# Side-chain swaps in a minibinder for a DUF3189 family protein

The target is a DUF3189 family protein from Eubacteriales.

Target sequence: MKVIYCGYRGTYGAYLMAALHAGVYKGDRLPNNQLIKGHFEMCRLYGEQYGNLIYVGVDEELREIYALGCKRFFSVIQRAQTHMNRIFKLDEELYHIDVGRIEGVLPRVIGFLLAHGVNSRFCEKLFYYWFGHKYRCLAKAVNEEKQRLKEARQSNKER

Starting binder: SSPVQQELLAFLAKYNPEHAKMFERFMDELAAGGMSPESRDELTQMVKDLLEEVENDEDSSDQDVKDLFMIMFNLMKQMFAESQQ

This is the structural model for those sequences.
Amino acid sequence: MKVIYCGYRGTYGAYLMAALHAGVYKGDRLPNNQLIKGHFEMCRLYGEQYGNLIYVGVDEELREIYALGCKRFFSVIQRAQTHMNRIFKLDEELYHIDVGRIEGVLPRVIGFLLAHGVNSRFCEKLFYYWFGHKYRCLAKAVNEEKQRLKEARQSNKER
Amino acid sequence: SSPVQQELLAFLAKYNPEHAKMFERFMDELAAGGMSPESRDELTQMVKDLLEEVENDEDSSDQDVKDLFMIMFNLMKQMFAESQQ
Repeated sequence: MKVIYCGYRGTYGAYLMAALHAGVYKGDRLPNNQLIKGHFEMCRLYGEQYGNLIYVGVDEELREIYALGCKRFFSVIQRAQTHMNRIFKLDEELYHIDVGRIEGVLPRVIGFLLAHGVNSRFCEKLFYYWFGHKYRCLAKAVNEEKQRLKEARQSNKER
Repeated sequence: SSPVQQELLAFLAKYNPEHAKMFERFMDELAAGGMSPESRDELTQMVKDLLEEVENDEDSSDQDVKDLFMIMFNLMKQMFAESQQ
């Protein structure tokens, strides 16, 4: 199974939730400042690469965890990728999560400012604020998604 | 070319001729990579159905369609590469 966290850009909330899911970040504490800075640099360098699946890692059930930038097209891209899976005869099930609804508006603002050459130090400060503000909320959302996946697997085994 | 591909190209040309050219080039790349004609026809129908849904959305624009093509192309390229491993 592939779990795909879909945000407006793949590097903000989508990568953050994927990193929490794969255990790259720990949900009970913020990453150290060096890790958060590295995350911001990824957003600065790669935030405009929409449609690129970012492999993040595996979870405890060996599900592959990805991040994806879909802009505002979550529903359309969810269906398209499900069709592509069949077209290319890939056997792994897909599970898409709409991060754009819960990552807030700051990632879009930061990404817009970076794309227009605004001072990266200012954008980094906005990123740190957003990251700290949203971290607990997104960690809770990841735990809820993991629980949904566990319950769906148990239901399929009982049928 | 298949009837489904010709229908999509006509739809895209009505909507935006540049998108029709982009899609045609992409289909040629997939064919060169070994994608079967049947799979190409299925993918053509998928793209047509998705674009019709976006066109029926009151908020859609020409830029939205361009962005959707970019995202779909990037995804398809990566998933096709995965299928060849």

All structures and effects on binding here are a prediction model's judgments, not measurements.

## Helix 4 and its neighbours

The first trial makes the binder swaps Val54Met in helix 3 and Asp64Trp in helix 4, and the predicted effect is strongly negative. Position 54 has no lasting target contact with either residue. Trp64 still rests on target Phe73 but lacks aspartate's salt bridge to target Arg72, and binder Asp57 loses its bridge to that arginine too. Leaving this charge unpaired may be the cost.

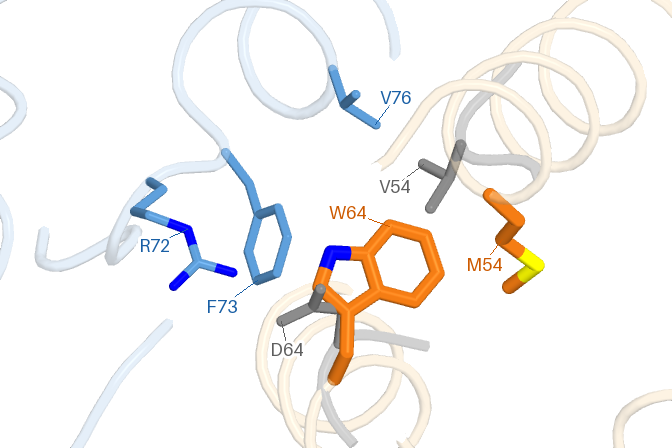
Asp64Trp and Val54Met, with old side chains in gray, new ones in orange, and target Arg72, Phe73 and Val76 in blue. In every panel, a dashed line is a polar contact in that particular model; the discussion ignores those that don't recur across predictions.

With Ile71His and Met79Val, both in helix 4, the design is far more likely to bind, by the model. His71 keeps target Tyr50 and trades Gly51, Cys70 and Ile77 for Lys71 and Phe73. The shorter Val79 retains only target Met84 and Phe88. Elsewhere, binder Leu43, Val54 and Ser60 pick up target Phe88, Phe73 and Arg72, respectively. The binder may sit better overall, though neither swap can be credited alone. This becomes the parent sequence for the trials that follow.

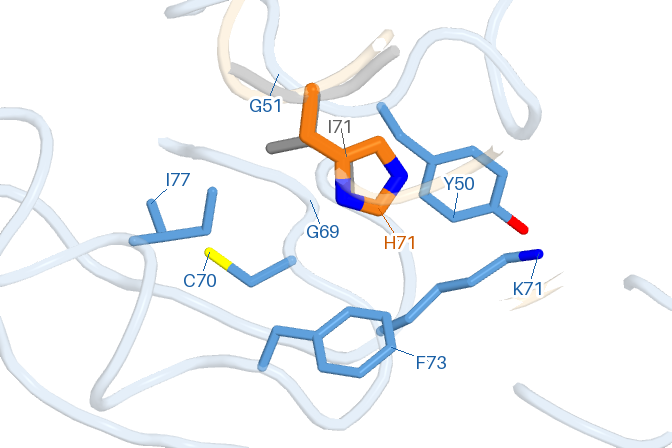
Ile71His beside target Tyr50, Gly51, Cys70, Lys71, Phe73 and Ile77.

Ser60Trp, in a loop, and Asn74Thr, in helix 4, are expected to reduce affinity sharply. In the parent sequence, Ser60 hydrogen-bonds to target Arg72, and Asn74 to the backbone of target Tyr50. A bulky ring and a shorter, branched side chain may be unable to keep those bonds, but the model cannot place this variant reliably.

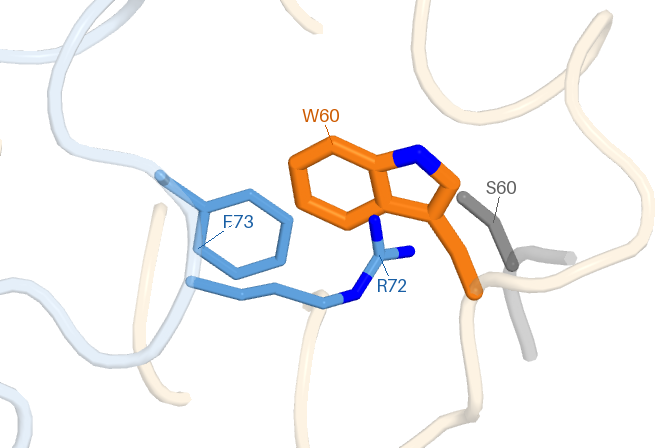
Ser60Trp overlaid on the parent's pose, near target Arg72 and Phe73.

## Helix 3 and the charged rim

Next come Met46Gln and Glu53Asn in helix 3, with a negative predicted effect. Met46 lies against target Ala80, His83 and Met84, whereas the polar Gln46 keeps only His83, adding a hydrogen bond to it. Asn53 gives up a salt bridge to target Arg79. The new bond apparently does not repay the lost packing and charge pairing.

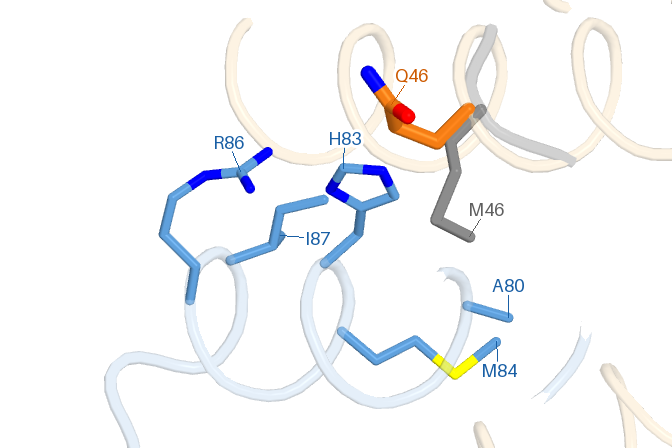
Met46Gln with target Ala80, His83 and Met84.

Pairing the loop swap Asp59Trp with Glu82Arg in helix 4 makes binding much less likely, by the model. Asp59 only grazes target Arg72, and Trp59 finds no regular partner. Glu82 forms a salt bridge with target Lys2 and leans on Leu90, while Arg82 hardly reaches either. The binder also shifts, losing contacts that include Ser60's hydrogen bond. Repulsion between the arginine and target Lys2 could contribute.

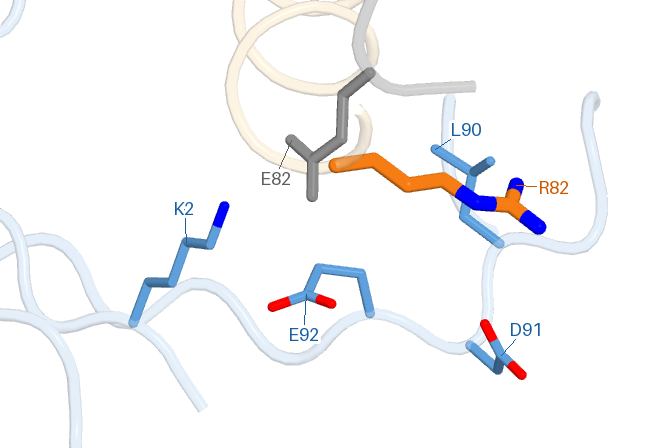
Glu82Arg near target Lys2, Leu90 and Glu92.

## The hydrophobic centre and the patch around target Phe88

For Glu42Asn in helix 3 with Leu75Ile in helix 4, the predicted effect is strongly negative. The parent's Glu42 hydrogen-bonds to target His83 and touches Ile87, while Leu75 nestles among target Leu53, Ile77, Gln81 and Met84. Isoleucine branches closer to the backbone and might fit poorly, but the variant has no dependable modelled complex to show this.

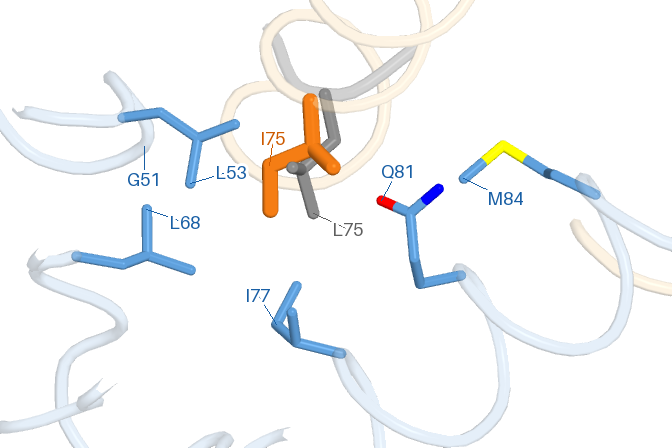
Leu75Ile among target Leu53, Ile77, Gln81 and Met84.

A large drop in affinity is expected from Met35Trp, in a loop, and Met72Leu, in helix 4. Met35 touches target Phe88, and Met72 touches target Ala80. Both replacements stay hydrophobic, so shape may be at issue, though the variant's placement is too uncertain to say.

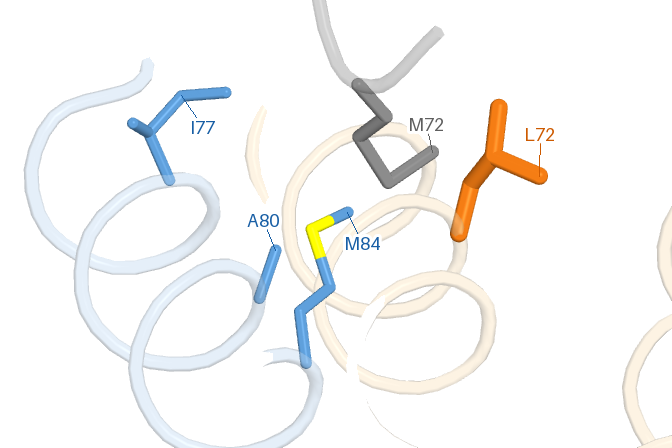
Met72Leu superimposed on the parent's pose, with target Ile77, Ala80 and Met84.

Glu42Val and Leu75Glu leave the design far less likely to bind, by the model. The binder docks differently, with Val42 on target Phe112 and Glu75 against target Phe122, forming a salt bridge with Lys125. The largely nonpolar pocket that held Leu75 probably disfavors a buried charge.

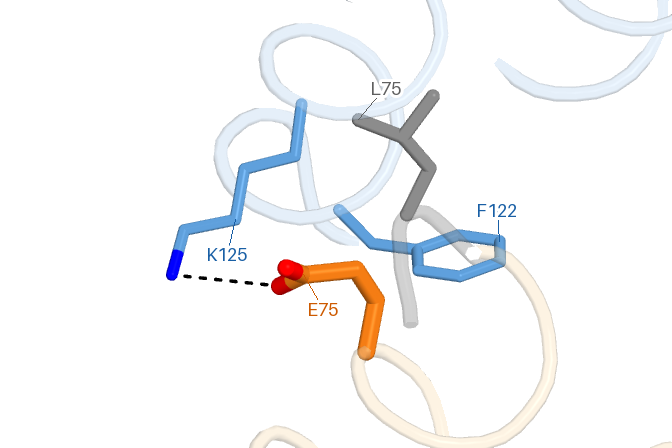
Leu75Glu by target Phe122 and Lys125, with the old binder laid onto the new pose.

Ser39Gly in helix 3 and Phe80Tyr in helix 4 have an essentially neutral predicted effect. Position 39 just brushes target Ile87 either way, and tyrosine preserves the aromatic contact with target Phe88. The parent sequence stays as it is.

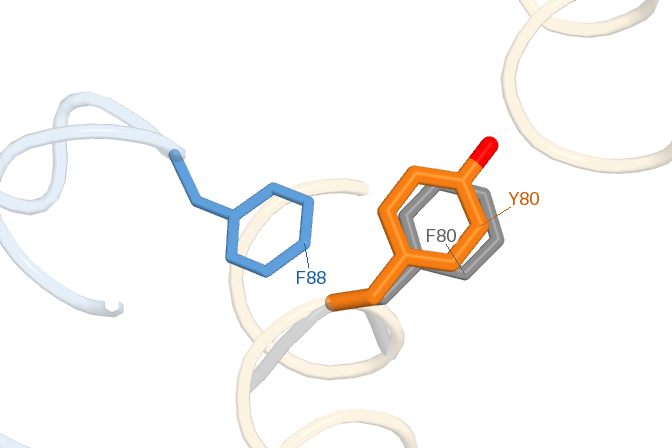
Phe80Tyr against target Phe88.

Combining Leu43Arg in helix 3 with Asp67Glu in helix 4 is expected to reduce affinity greatly. Leu43 sits against target Ile87 and Phe88, and Asp67 pairs with target Lys71. Glutamate keeps that negative charge, so arginine on a greasy patch is the likelier problem, although the model settles on no trustworthy arrangement.

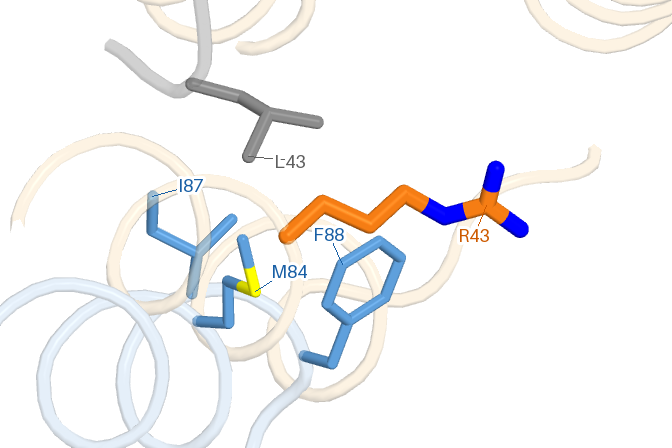
Leu43Arg placed on the parent's pose, beside target Met84, Ile87 and Phe88.

Met35Val comes with His71Ile, a return to the starting residue, and the predicted effect is positive. Val35 keeps the contact with target Phe88. Ile71 holds histidine's target partners, Tyr50, Lys71 and Phe73, and adds Gly51, Cys70 and Ile77. Fuller nonpolar packing is a plausible reason, though the swaps are not tested separately. Both enter the parent sequence.

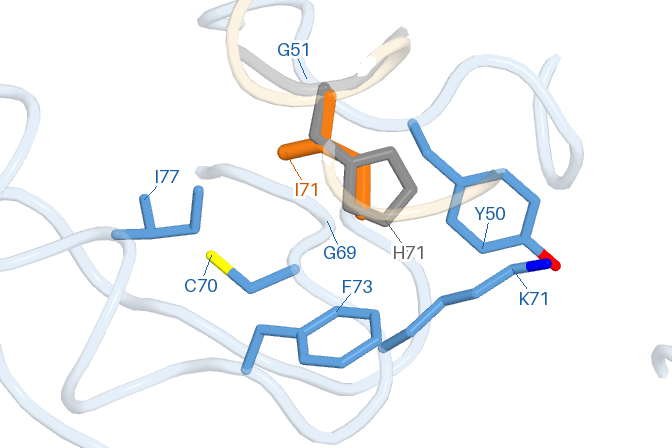
His71Ile amid target Tyr50, Gly51, Cys70, Lys71, Phe73 and Ile77.

## Along helix 4, end to end

With Met76Thr and Glu82Trp, the design is less likely to bind, by the model. Thr76 keeps target Met84 and adds Phe88. Trp82 spreads over target Lys2, Leu53, Tyr66 and Leu94 but forfeits the salt bridge to Lys2. Binder Leu43, Leu68 and Ile71 also lose some packing, so the added surface seems a poor trade.

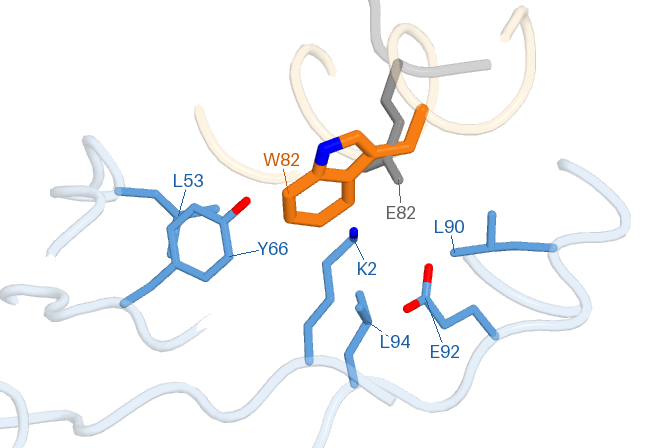
Glu82Trp with target Lys2, Leu53, Tyr66 and Leu94.

Asp67Asn and Leu75Ala are expected to leave affinity about unchanged. Asn67 touches target Lys71 without the salt bridge, and Ala75 keeps target Met84 while losing Leu53 and Ile77. Binder Gln78 gains packing against target Leu53 but loses a hydrogen bond to Gly51. The contacts do not explain this tolerance, and neither swap is kept.

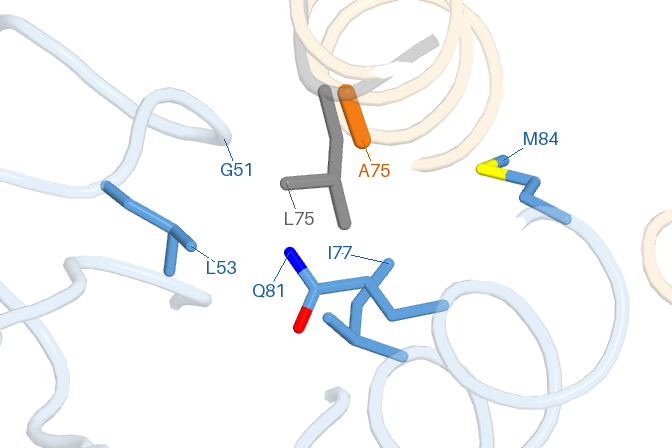
Leu75Ala facing target Leu53, Ile77 and Met84.

For Ser39Asp with Val79Met, the predicted effect is roughly neutral. Asp39 settles against target Ile87 and forms a salt bridge with Lys89. Met79 regains target Gln81, Asn85 and Leu90, while binder Leu43 loses target Phe88 and binder Leu75 loses target Met84. Gains and losses may cancel, and the parent sequence stands.

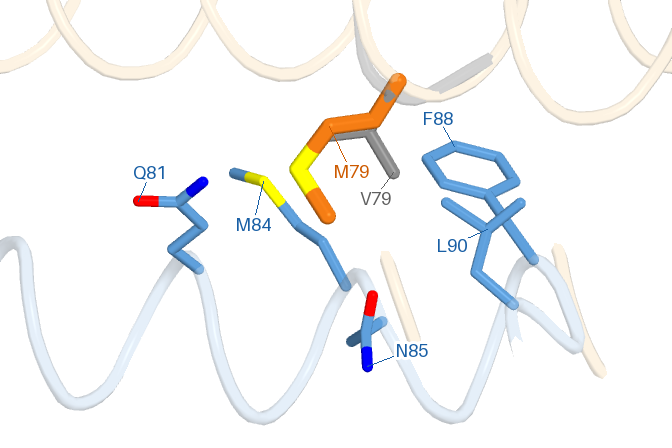
Val79Met among target Gln81, Met84, Asn85, Phe88 and Leu90.

Glu42Ser and Asp64Ala are expected to reduce affinity substantially. Ser42 lets go of target Ile87, and Ala64 scarcely reaches target Arg72 or Phe73, losing the salt bridge. Binder Leu50 and Glu53 lose contacts as well, suggesting that helix 3 loosens.

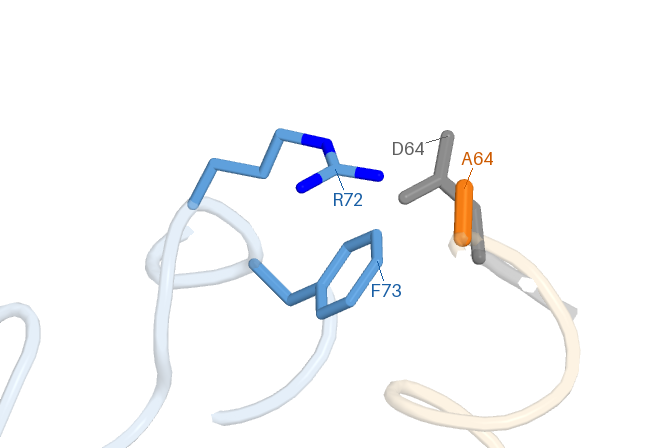
Asp64Ala near target Arg72 and Phe73.

## What this target wants

The best design overall differs from the start by Met35Val and Met79Val, and by the model it is far more likely to bind.

Final binder: SSPVQQELLAFLAKYNPEHAKMFERFMDELAAGGVSPESRDELTQMVKDLLEEVENDEDSSDQDVKDLFMIMFNLMKQVFAESQQ

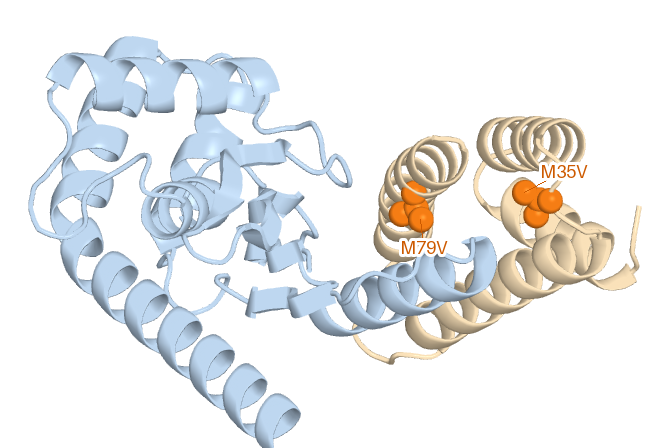
The final complex, with the target in pale blue, the binder in pale orange and side chains that differ from the start as orange spheres.

The predictions favor a hydrophobic face on binder helices 3 and 4. Leu43 and Met46 cover the target helix from Ala80 to Phe88, joined by Val35, Met72, Met76 and Val79, while Ile71 fits between target Tyr50 and Ile77. There appears to be some freedom on the binder: phenylalanine or tyrosine at 80, leucine or alanine at 75, and methionine at 79 when paired with Asp39.

Around that face, the predictions favor acidic binder residues at 64, 82 and perhaps 53, opposite target Arg72, Lys2 and Arg79. They also favor keeping binder Glu42 and the hydrogen-bonding Ser60 and Asn74, whereas the charge at 67 looks dispensable.

The modelled results argue against arginine at binder position 43, glutamate at 75, and tryptophan in place of the polar contacts at 60, 64 and 82. Even the mild-looking Leu75Ile and Met72Leu appear in variants with large predicted losses. Because every trial pairs two swaps, each single-position preference remains an inference.